Scientist: The surface this antibody Fv covers is mostly helical, with small and hydrophobic side chains lying among polar and charged ones, plus a loop near the N-terminus. It belongs to the exodeoxyribonuclease 7 small subunit from Gammaproteobacteria.

The target is: MSDQEEPDFESTLAALEKVVGDLEGGELPLAAQLAAFEQGMSLADQCKKMLKEAQLRVIQLTGTDEAGNE

The starting design is: VH: QVQLQQSGPGLVKPSQTLSLTCGISGDSVSSTSAAWNWLRQSPSRGLEWLGRTYYRDSWHNDYAVSMKSRITINPDTSRNQFSLQLNSVTPEDTAVYYCARGEGYFKSYFNGYLGVWGRGTLVTVSS VL: QSVLTQPPSASGTPGQRVTISCSGSSSYIGIGTVNWYQQVPGKPPKLLIYYKNIRASGVSDRFSGSKSGTSASLAISGLQSEDEADYYCEANNVIRFVSVFGGGTKLTVL

In silico complex, binder last:
Amino acid sequence: MSDQEEPDFESTLAALEKVVGDLEGGELPLAAQLAAFEQGMSLADQCKKMLKEAQLRVIQLTGTDEAGNE
Amino acid sequence: QVQLQQSGPGLVKPSQTLSLTCGISGDSVSSTSAAWNWLRQSPSRGLEWLGRTYYRDSWHNDYAVSMKSRITINPDTSRNQFSLQLNSVTPEDTAVYYCARGEGYFKSYFNGYLGVWGRGTLVTVSS
Amino acid sequence: QSVLTQPPSASGTPGQRVTISCSGSSSYIGIGTVNWYQQVPGKPPKLLIYYKNIRASGVSDRFSGSKSGTSASLAISGLQSEDEADYYCEANNVIRFVSVFGGGTKLTVL
């Protein structure tokens, strides 16, 4: 089993929340702040991609897109 | 000026527990900007990170996935040191073992780098 | 096989520039931090580069690091005979809270 598996959405969001918490805390040295900011941007981007893929999957399974309704 | 002093037996029999200790001078094992790591190195597997212990609001441990079932790393604040216990060893656990200080300032997890290393301890697992 | 892939060897002549790659995944290289270590035979590893491109104290500006996508690179310019050593990349996985090392690259200075 490889450690190269993509993480799931919940784990990725949890990591983003931790990184944001550390940035908001204001206790990081500048180098660590920059590293954390870059990580947060990447984590947020991954979360966005996972949500978009999930939305497309729902559309495929239900046969409806944004125009569909309840 | 942080220095790490490793100690422990260099020979361990198969199925027993490998135990090593790393003493710390120039820093505290409870420093909130540090994490205390164990690694090992062998010709067949190269350099492997085994795990760490560190204090933020509480004590944390992170362990390599392959080691989780056998490894324990504990701090000792009264002696200012930290230990490695690896259970049920086999000859494949023969390696040079290193302790290392990780630099990291994150509140609830370690995200840093290993700036200070011990000299290493060869541990041979053999009958 | 290591989670992080490095070439097993690299070589160069004095004065040249050599690069050493480290390939991983989005969980390790893409999102995580990358550090580089030098190991001279008989000694413990020594930190060279941390957080992808920051040199450790006392490290020559001939050493530089970079990261793009799921790959990181260590570059050594003005190659010198004392640069002959093993080089390891390391990544911190901030989702699983583990560290992993590459298999190492033996650099030979011809």
């Amino acid at each position: 089993m490889s450690d190269q598996e993509e993480p799931d959405f919940e784990s990725t969001l949890a990591a983003l929340e931790k990184v944001v918490g550390d940035l908001e805390g204001g206790e990081l040295p500048l180098a660590a702040q920059l590293a954390a900011f870059e990580q947060g941007m990447s984590l947020a981007d991954q979360c966005k991609k996972m949500l978009k893929e999930a939305q497309l999957r729902v559309i495929q399974l239900t046969g409806t897109d944004e125009a569909g309704n309840e | 000026q942080v220095q790490l002093q490793q100690s422990g037996p260099g020979l361990v029999k198969p199925s027993q527990t490998l135990s090593l200790t790393c003493g710390i001078s120039g820093d505290s094992v409870s420093s909130t900007s540090a994490a205390w790591n164990w690694l090992r190195q062998s010709p067949s597997r190269g350099l492997e990170w085994l795990g760490r212990t560190y204090y933020r609001d509480s004590w944390h441990n992170d362990y390599a996935v392959s080691m989780k079932s056998r490894i324990t790393i504990n701090p000792d604040t009264s002696r200012n040191q930290f230990s490695l216990q690896l259970n049920s060893v086999t000859p494949e656990d023969t390696a040079v073992y290193y302790c290392a200080r990780g630099e990291g300032y994150f509140k609830s997890y370690f995200n840093g780098y290993l700036g200070v290393w011990g000299r290493g301890t060869l541990v041979t697992v053999s009958s | 096989q290591s989670v992080l892939t490095q070439p097993p060897s690299a070589s160069g002549t004095p004065g040249q520039r050599v690069t050493i790659s480290c390939s991983g995944s989005s969980s390790y290289i893409g999102i995580g931090t990358v550090n580089w270590y030098q190991q001279v035979p008989g000694k413990p590893p020594k930190l060279l580069i941390y957080y992808k491109n920051i040199r450790a104290s006392g490290v020559s500006d001939r050493f530089s690091g970079s990261k793009s996508g799921t790959s990181a690179s260590l570059a050594i310019s003005g190659l010198q005979s004392e640069d002959e050593a093993d080089y390891y990349c390391e990544a911190n996985n901030v989702i699983r809270f583990v560290s992993v090392f590459g298999g190492g690259t033996k650099l030979t200075v011809l």

Colleague: The structures and binding outcomes are all computational estimates, and none has been measured. Numbering runs sequentially along each chain, not by an antibody scheme. Each mutant is built on and compared with the baseline, the best design so far.

Scientist: What does light-chain Ser27Leu/Thr33Arg do?

Colleague: Ser27 grazes target Glu5 and Pro7, and Thr33 grazes target Ala35 and Gln39. The mutant scores below the baseline. It has no reliable modelled pose, so contacts cannot explain why.

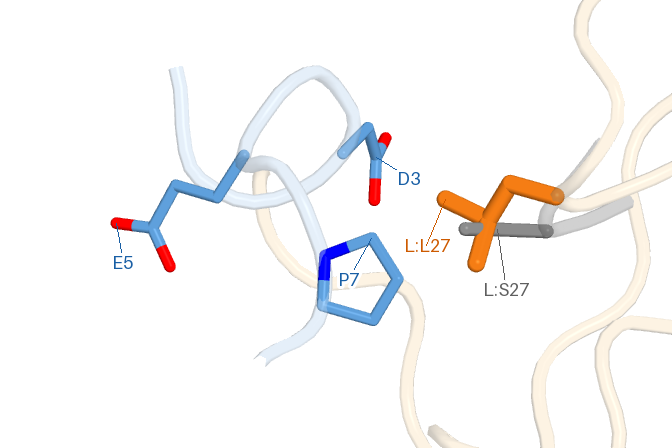
Light-chain Ser27Leu near target Asp3, Glu5 and Pro7, with the old side chain gray, the new one orange and target residues blue. Only one of the repeated predictions is pictured each time, with dashes for its possible hydrogen bonds; only those that persist from model to model count as bonds in the text.

Scientist: And heavy-chain Tyr105Lys with light-chain Tyr28Trp/Tyr51Leu/Val94Ile?

Colleague: Tyr105 rests on target Pro29, Tyr28 on target Asp3, and Tyr51 on target Ala31, Ala32 and Ala35, while Val94 skims target Ala15 and Gln39. This is a poorer predicted binder, with uncertain placement. The alanine patch may prefer a broad ring, but no change is isolated.

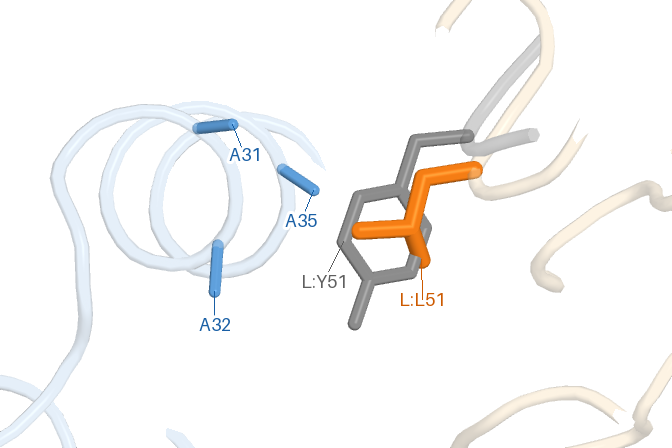
Light-chain Tyr51Leu beside target Ala31, Ala32 and Ala35.

Scientist: What about two prolines in CDR-H3, heavy-chain Tyr105Pro/Phe106Pro?

Colleague: Tyr105 meets target Pro29, and Phe106 covers target Asp22, Leu28, Ala32 and Ala36. Predicted affinity is about the same, so the baseline stays. Pro105 settles on target Asp22 and Leu28, while Pro106 makes only glancing contact. Neighboring heavy-chain residues gain packing and the light chain loses some, which may balance out.

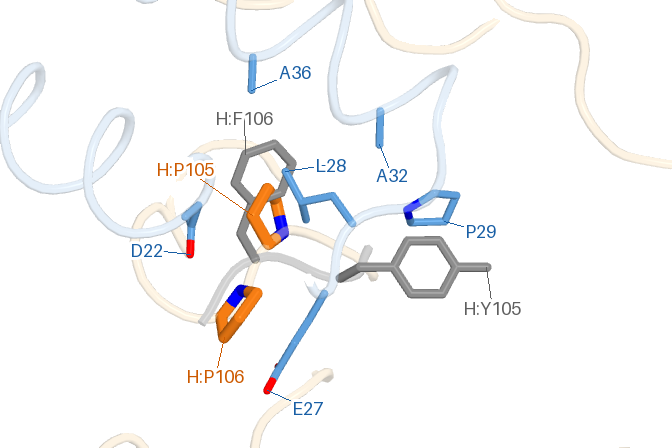
Heavy-chain Tyr105Pro/Phe106Pro with target Asp22, Leu28, Pro29, Ala32 and Ala36.

Scientist: How does heavy-chain Tyr105Val fare with light-chain Gly32Ala/Thr33Ile?

Colleague: Tyr105 lies on target Pro29; Gly32 and Thr33 brush target Gln39, and Thr33 also target Ala35. The mutant scores roughly level with the baseline and is not kept. Ile33 packs against target Ala35 and Gln39 and Ala32 of the light chain stays peripheral, but Val105 loses contact, perhaps offsetting any gain.

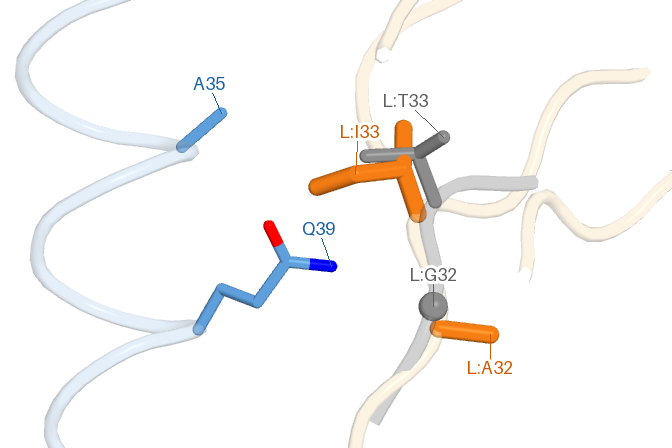
Light-chain Gly32Ala/Thr33Ile beside target Ala35 and Gln39.

Scientist: And heavy-chain Tyr105Pro/Asn111Leu?

Colleague: Tyr105 contacts target Pro29, and Asn111 hydrogen-bonds to target Gln39. The modelled interface improves, and this becomes the baseline. Pro105 nestles against target Leu28, Pro29 and Ala32, while Leu111 only brushes target Gln39. A compact, rigid ring plausibly suits that nonpolar patch, although either change could be responsible.

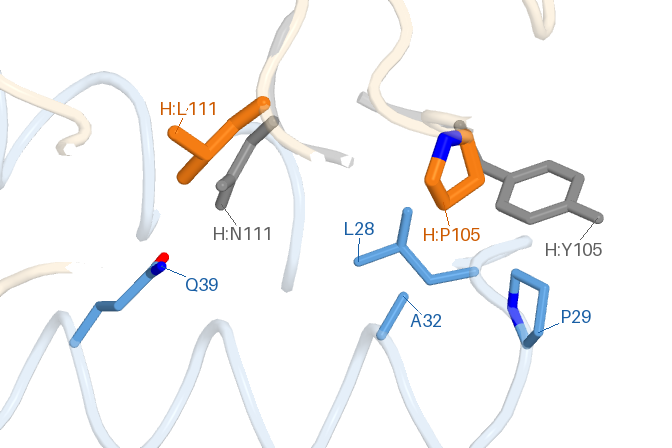
Heavy-chain Tyr105Pro/Asn111Leu with target Leu28, Pro29, Ala32 and Gln39.

Scientist: What happens with heavy-chain Leu111Thr and light-chain Val94Trp?

Colleague: Leu111 is at the edge of target Gln39, and Val94 now sits against target Leu43. The pair is expected to reduce affinity. Trp94 reaches target Val19, Ala36 and Gln39, but Thr111 holds no contact, and light-chain Gly30 loses its backbone hydrogen bond to target Ser42. The bulky ring may disturb the fit nearby.

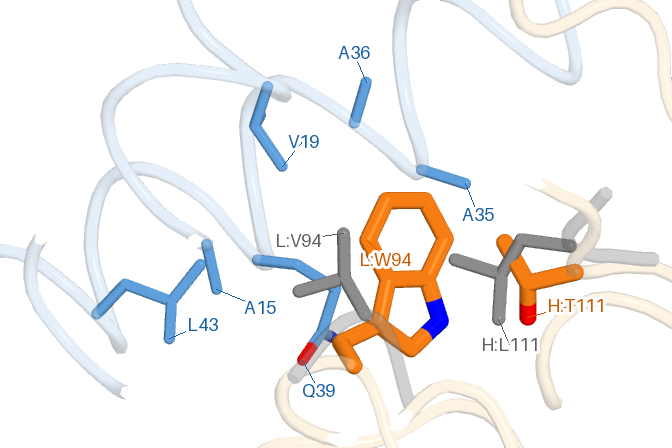
Light-chain Val94Trp and heavy-chain Leu111Thr among target Val19, Ala36, Gln39 and Leu43.

Scientist: Suppose heavy-chain Pro105Tyr comes with light-chain Lys52Ser?

Colleague: Pro105 covers target Leu28, Pro29 and Ala32, and Lys52 forms a salt bridge with target Glu38. The mutant is predicted to bind more weakly. Tyr105 scarcely reaches target Leu28, and Ser52 has no lasting contact. Lost proline packing is a plausible cause, though this pair cannot separate it from the lost bridge.

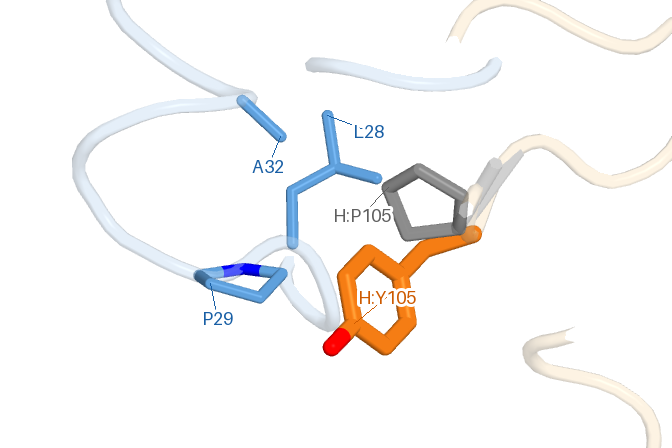
Heavy-chain Pro105Tyr beside target Leu28, Pro29 and Ala32.

Scientist: What of heavy-chain Ser108Thr with light-chain Tyr28Ala/Ile31Leu/Ile54Leu?

Colleague: Ser108 grazes target Asp22, Tyr28 currently has no stable partner, Ile31 meets target Leu43, and Ile54 meets target Ala31. The modelled interface deteriorates. Thr108 grazes target Lys18 instead, and Leu31 adds contacts with target Gln39, Ser42 and Gln46, while light-chain Gly30 loses its hydrogen bond. The contacts point to no clear culprit.

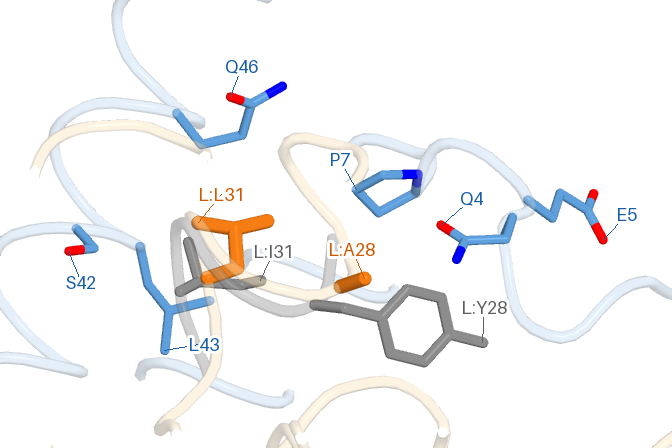
Light-chain Tyr28Ala/Ile31Leu with target Gln4, Pro7, Ser42, Leu43 and Gln46.

Scientist: And light-chain Ile54Tyr/Ile95Glu?

Colleague: Ile54 touches target Ala31, and Ile95 sits among target Pro7, Ser11, Thr12 and Leu43. This is a far poorer predicted binder, without a dependable pose. Burying a carboxylate in that partly nonpolar site is probably costly, though the larger ring at 54 may contribute.

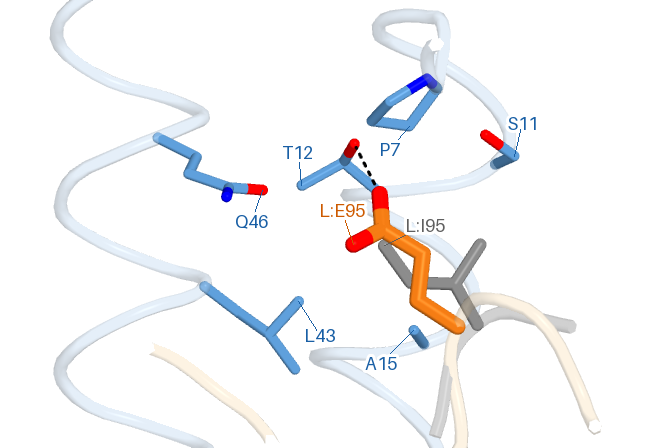
Light-chain Ile95Glu among target Pro7, Ser11, Thr12 and Leu43.

Scientist: How about heavy-chain Pro105Tyr/Lys107Ser/Leu111Thr?

Colleague: Pro105 occupies the patch around target Leu28, Lys107 makes a backbone hydrogen bond to target Asp22, and Leu111 skims target Gln39. The mutant scores far below the baseline and cannot be placed with confidence. Altering all three may unsettle CDR-H3, but that is conjecture.

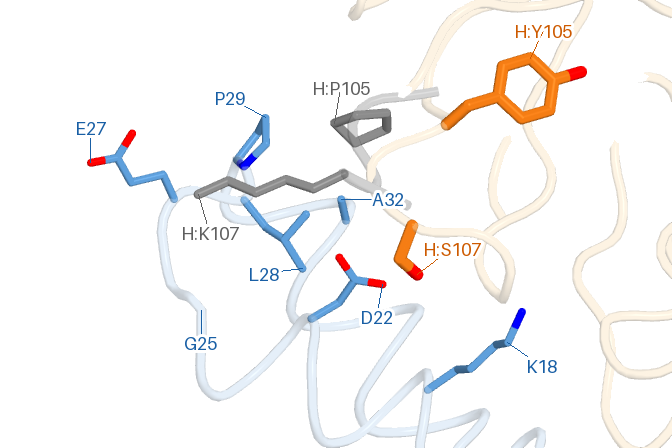
Heavy-chain Pro105Tyr/Lys107Ser, laid onto the baseline's pose, near target Lys18, Asp22, Leu28 and Pro29.

Scientist: What does heavy-chain Pro105Tyr do alongside light-chain Ile31Leu?

Colleague: Pro105 lies against target Leu28, Pro29 and Ala32, and Ile31 against target Leu43. These changes are expected to reduce affinity. Tyr105 finds no stable contact. Leu31 again broadens its reach, but light-chain Gly30 loses target Ser42 and light-chain Ile95 loses target Leu43. Every return to tyrosine has fared worse, which suggests that proline fits better.

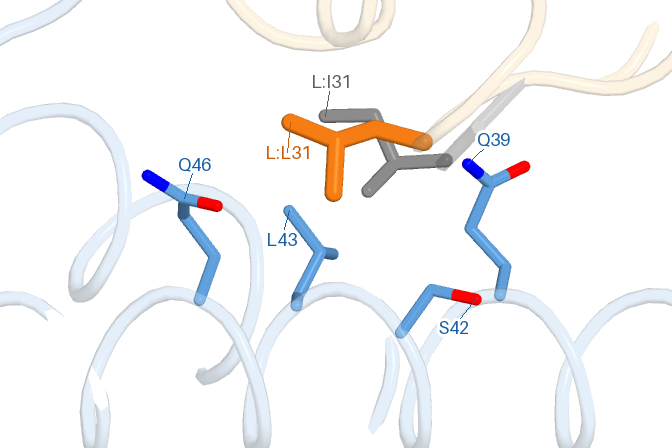
Light-chain Ile31Leu beside target Gln39, Ser42, Leu43 and Gln46.

Scientist: And heavy-chain Phe106Pro with light-chain Ile31Leu/Thr33Val/Phe97Asn?

Colleague: Phe106 covers target Asp22, Leu28 and Ala36. Ile31 meets target Leu43, Thr33 brushes target Gln39, and Phe97 leans on target Lys18. The mutant is predicted to bind more tightly and becomes the baseline.

Leu31 makes a backbone hydrogen bond to target Gln39 and packs along target Ser42, Leu43 and Gln46, while Val33 presses on that same Gln39. Pro106 and Asn97 touch little, but heavy-chain Lys107 gains packing on target Lys18 and Gly21. Shedding two large rings may let CDR-H3 settle closer. Leu31 also appears in losing mutants, so the credit belongs to the combination.

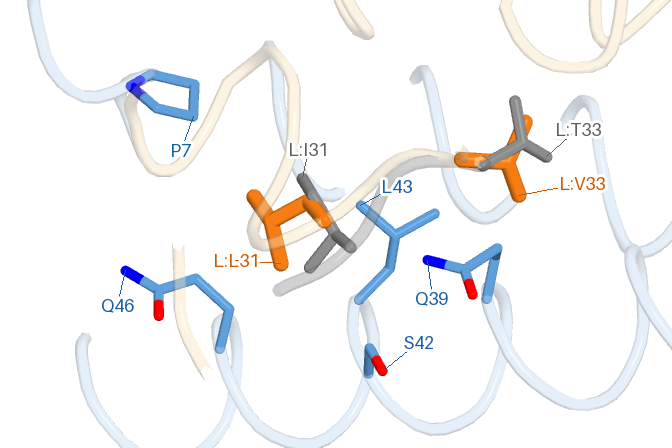
Light-chain Ile31Leu/Thr33Val with target Pro7, Gln39, Ser42, Leu43 and Gln46.

Scientist: What follows from heavy-chain Ser108Gly with light-chain Tyr28Phe?

Colleague: In this baseline, Ser108 hydrogen-bonds to target Asp22 and the backbone of target Lys18 and Val19. Tyr28 rests on target Asp3 and hydrogen-bonds to it. The modelled interface deteriorates sharply. Gly108 keeps only a backbone bond to target Asp22, and Phe28 disengages. Each change removes a hydroxyl, so lost hydrogen bonds are the likely cause.

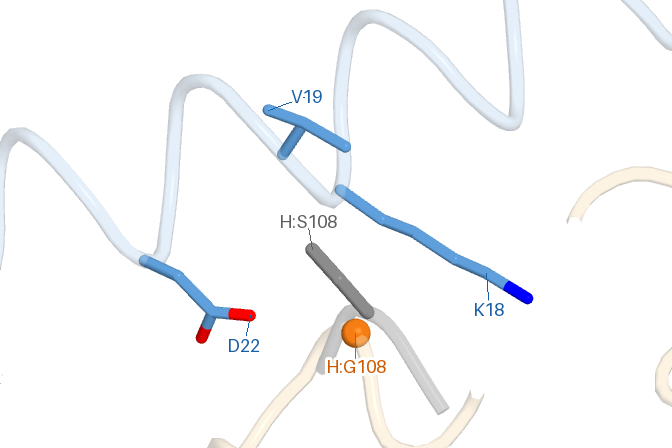
Heavy-chain Ser108Gly beside target Lys18, Val19 and Asp22.

Scientist: And heavy-chain Ser33Thr/Ser58Arg?

Colleague: Neither serine has a persistent target contact. Predicted binding is essentially unchanged, and the baseline stays. The replacements do not engage the target either, which probably explains it.

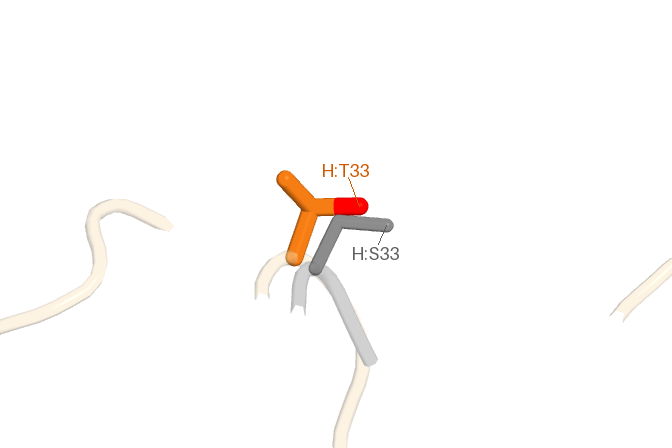
Heavy-chain Ser33Thr, with no target residue close enough to draw.

Scientist: How does heavy-chain Leu111Tyr do with light-chain Tyr28Ala?

Colleague: Leu111 now packs against target Ala36 and Gln39, and Tyr28 holds target Asp3. The mutant is predicted to bind much more weakly. Tyr111 lies on target Val19 and Gln39, and Ala28 loses contact. Light-chain Leu31 gives up its bond to target Gln39, and light-chain Tyr51 leaves target Ala31. Crowding at 111 may compound the loss at 28.

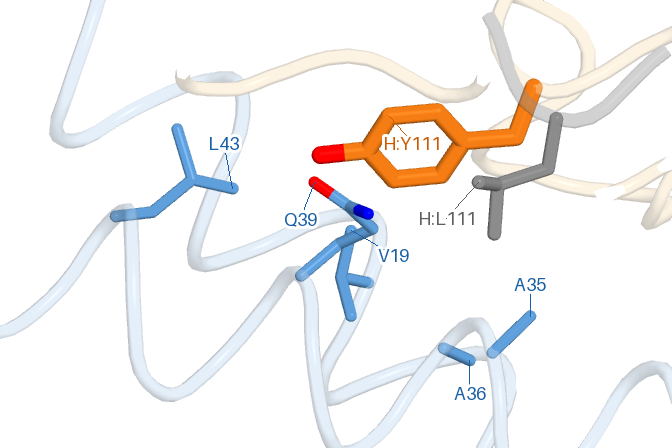
Heavy-chain Leu111Tyr among target Val19, Ala35, Ala36, Gln39 and Leu43.

Scientist: What about heavy-chain Pro106Arg/Lys107Arg/Ser108Ala?

Colleague: Pro106 skims target Asp22 and Leu28, Lys107 lies along target Lys18, Gly21 and Asp22, and Ser108 bonds to target Lys18, Val19 and Asp22. This one scores below the baseline. Arg106 adds a backbone bond to target Asp22, and Arg107 bonds to the backbone of target Gly21. Ala108 still packs and keeps its backbone bond, but the additions apparently cannot replace the serine hydroxyl.

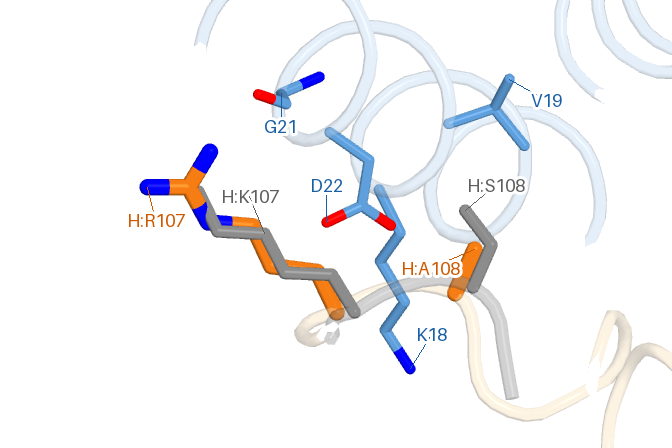
Heavy-chain Lys107Arg/Ser108Ala with target Lys18, Val19, Gly21 and Asp22.

Scientist: And heavy-chain Ser108Arg with light-chain Tyr51Phe?

Colleague: Ser108 has those same hydrogen bonds, and Tyr51 covers target Ala31, Ala32 and Ala35. The pair is expected to reduce affinity greatly. Phe51 keeps the alanine contacts. Arg108 forms a salt bridge with target Asp22, but the serine's bonds vanish, heavy-chain Lys107 loses packing, and light-chain Leu31 loses its bond to target Gln39. Arginine is probably too large for this close approach.

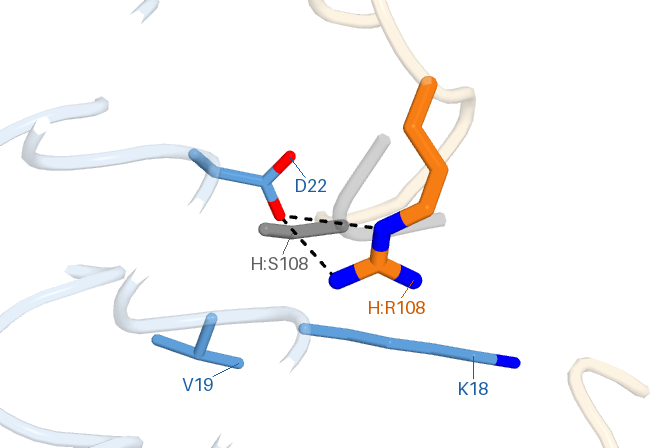
Heavy-chain Ser108Arg, with the old binder laid onto the new pose, near target Lys18, Val19 and Asp22.

Scientist: What does heavy-chain Ser33Thr do with light-chain Lys52Ser/Ser99Asp?

Colleague: Neither serine engages the target, while Lys52 forms the salt bridge with target Glu38. The mutant is a better predicted binder and becomes the baseline. None of the new residues makes lasting contact, though heavy-chain Leu111 gains packing on target Ala35. The bridge seems dispensable here, but the contacts do not really explain the gain.

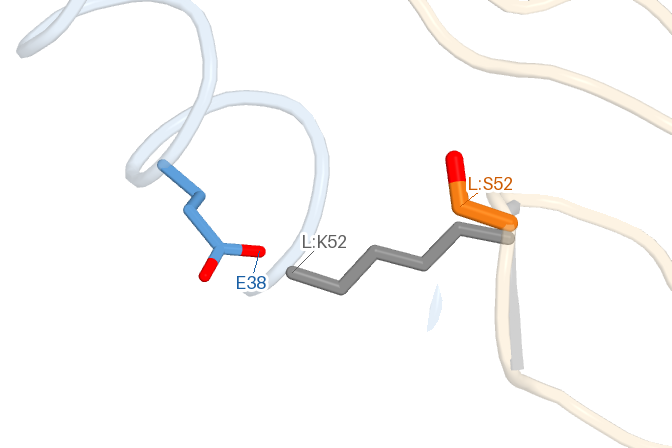
Light-chain Lys52Ser beside target Glu38.

Scientist: Which design is best overall?

Colleague: That one, carrying heavy-chain Ser33Thr/Tyr105Pro/Phe106Pro/Asn111Leu and light-chain Ile31Leu/Thr33Val/Lys52Ser/Phe97Asn/Ser99Asp. It scores far above the start, and its interface is predicted with moderate confidence.

Its sequence is: VH: QVQLQQSGPGLVKPSQTLSLTCGISGDSVSSTTAAWNWLRQSPSRGLEWLGRTYYRDSWHNDYAVSMKSRITINPDTSRNQFSLQLNSVTPEDTAVYYCARGEGPPKSYFLGYLGVWGRGTLVTVSS VL: QSVLTQPPSASGTPGQRVTISCSGSSSYIGLGVVNWYQQVPGKPPKLLIYYSNIRASGVSDRFSGSKSGTSASLAISGLQSEDEADYYCEANNVIRNVDVFGGGTKLTVL

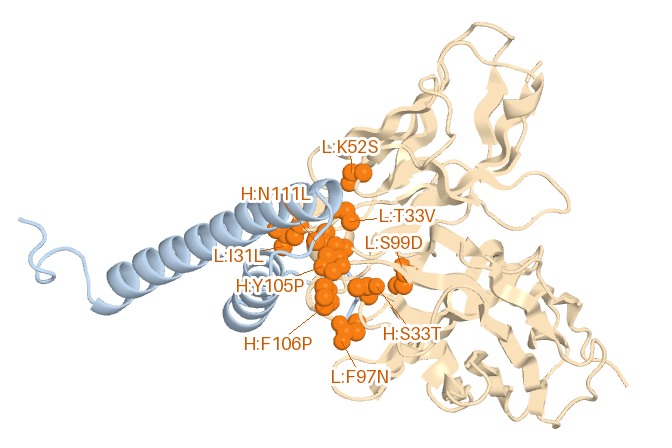
The whole final complex, with the target pale blue, the binder pale orange and side chains that differ from the start as orange spheres.

Scientist: So what does this target want from a binder?

Colleague: The predictions favor a closely fitting CDR-H3. On the heavy chain, that means proline at 105 against target Asp22 and Leu28, Lys107 along target Lys18, Gly21 and Asp22, and a small hydroxyl-bearing serine at 108 bonding to the same helix. Nonpolar Phe110 covers target Val19 and Gln39, and Leu111 covers target Ala35 and Ala36.

On the light chain, they favor aliphatic Leu31 and Val33 along the helix bearing target Gln39, with backbone bonds from positions 31 and 32 to that glutamine. An aromatic ring at 51 suits the target's alanine patch, hydrophobic Ile95 sits by target Pro7, and Tyr28 and Arg96 offer target Asp3 a hydrogen bond and a salt bridge.

Because the changes come in groups, individual preferences remain inferences. Still, the predictions argue against replacing heavy-chain Ser108, restoring tyrosine at heavy-chain 105, putting threonine or tyrosine at heavy-chain 111, stripping the hydroxyl from light-chain Tyr28, or placing an acid at light-chain 95.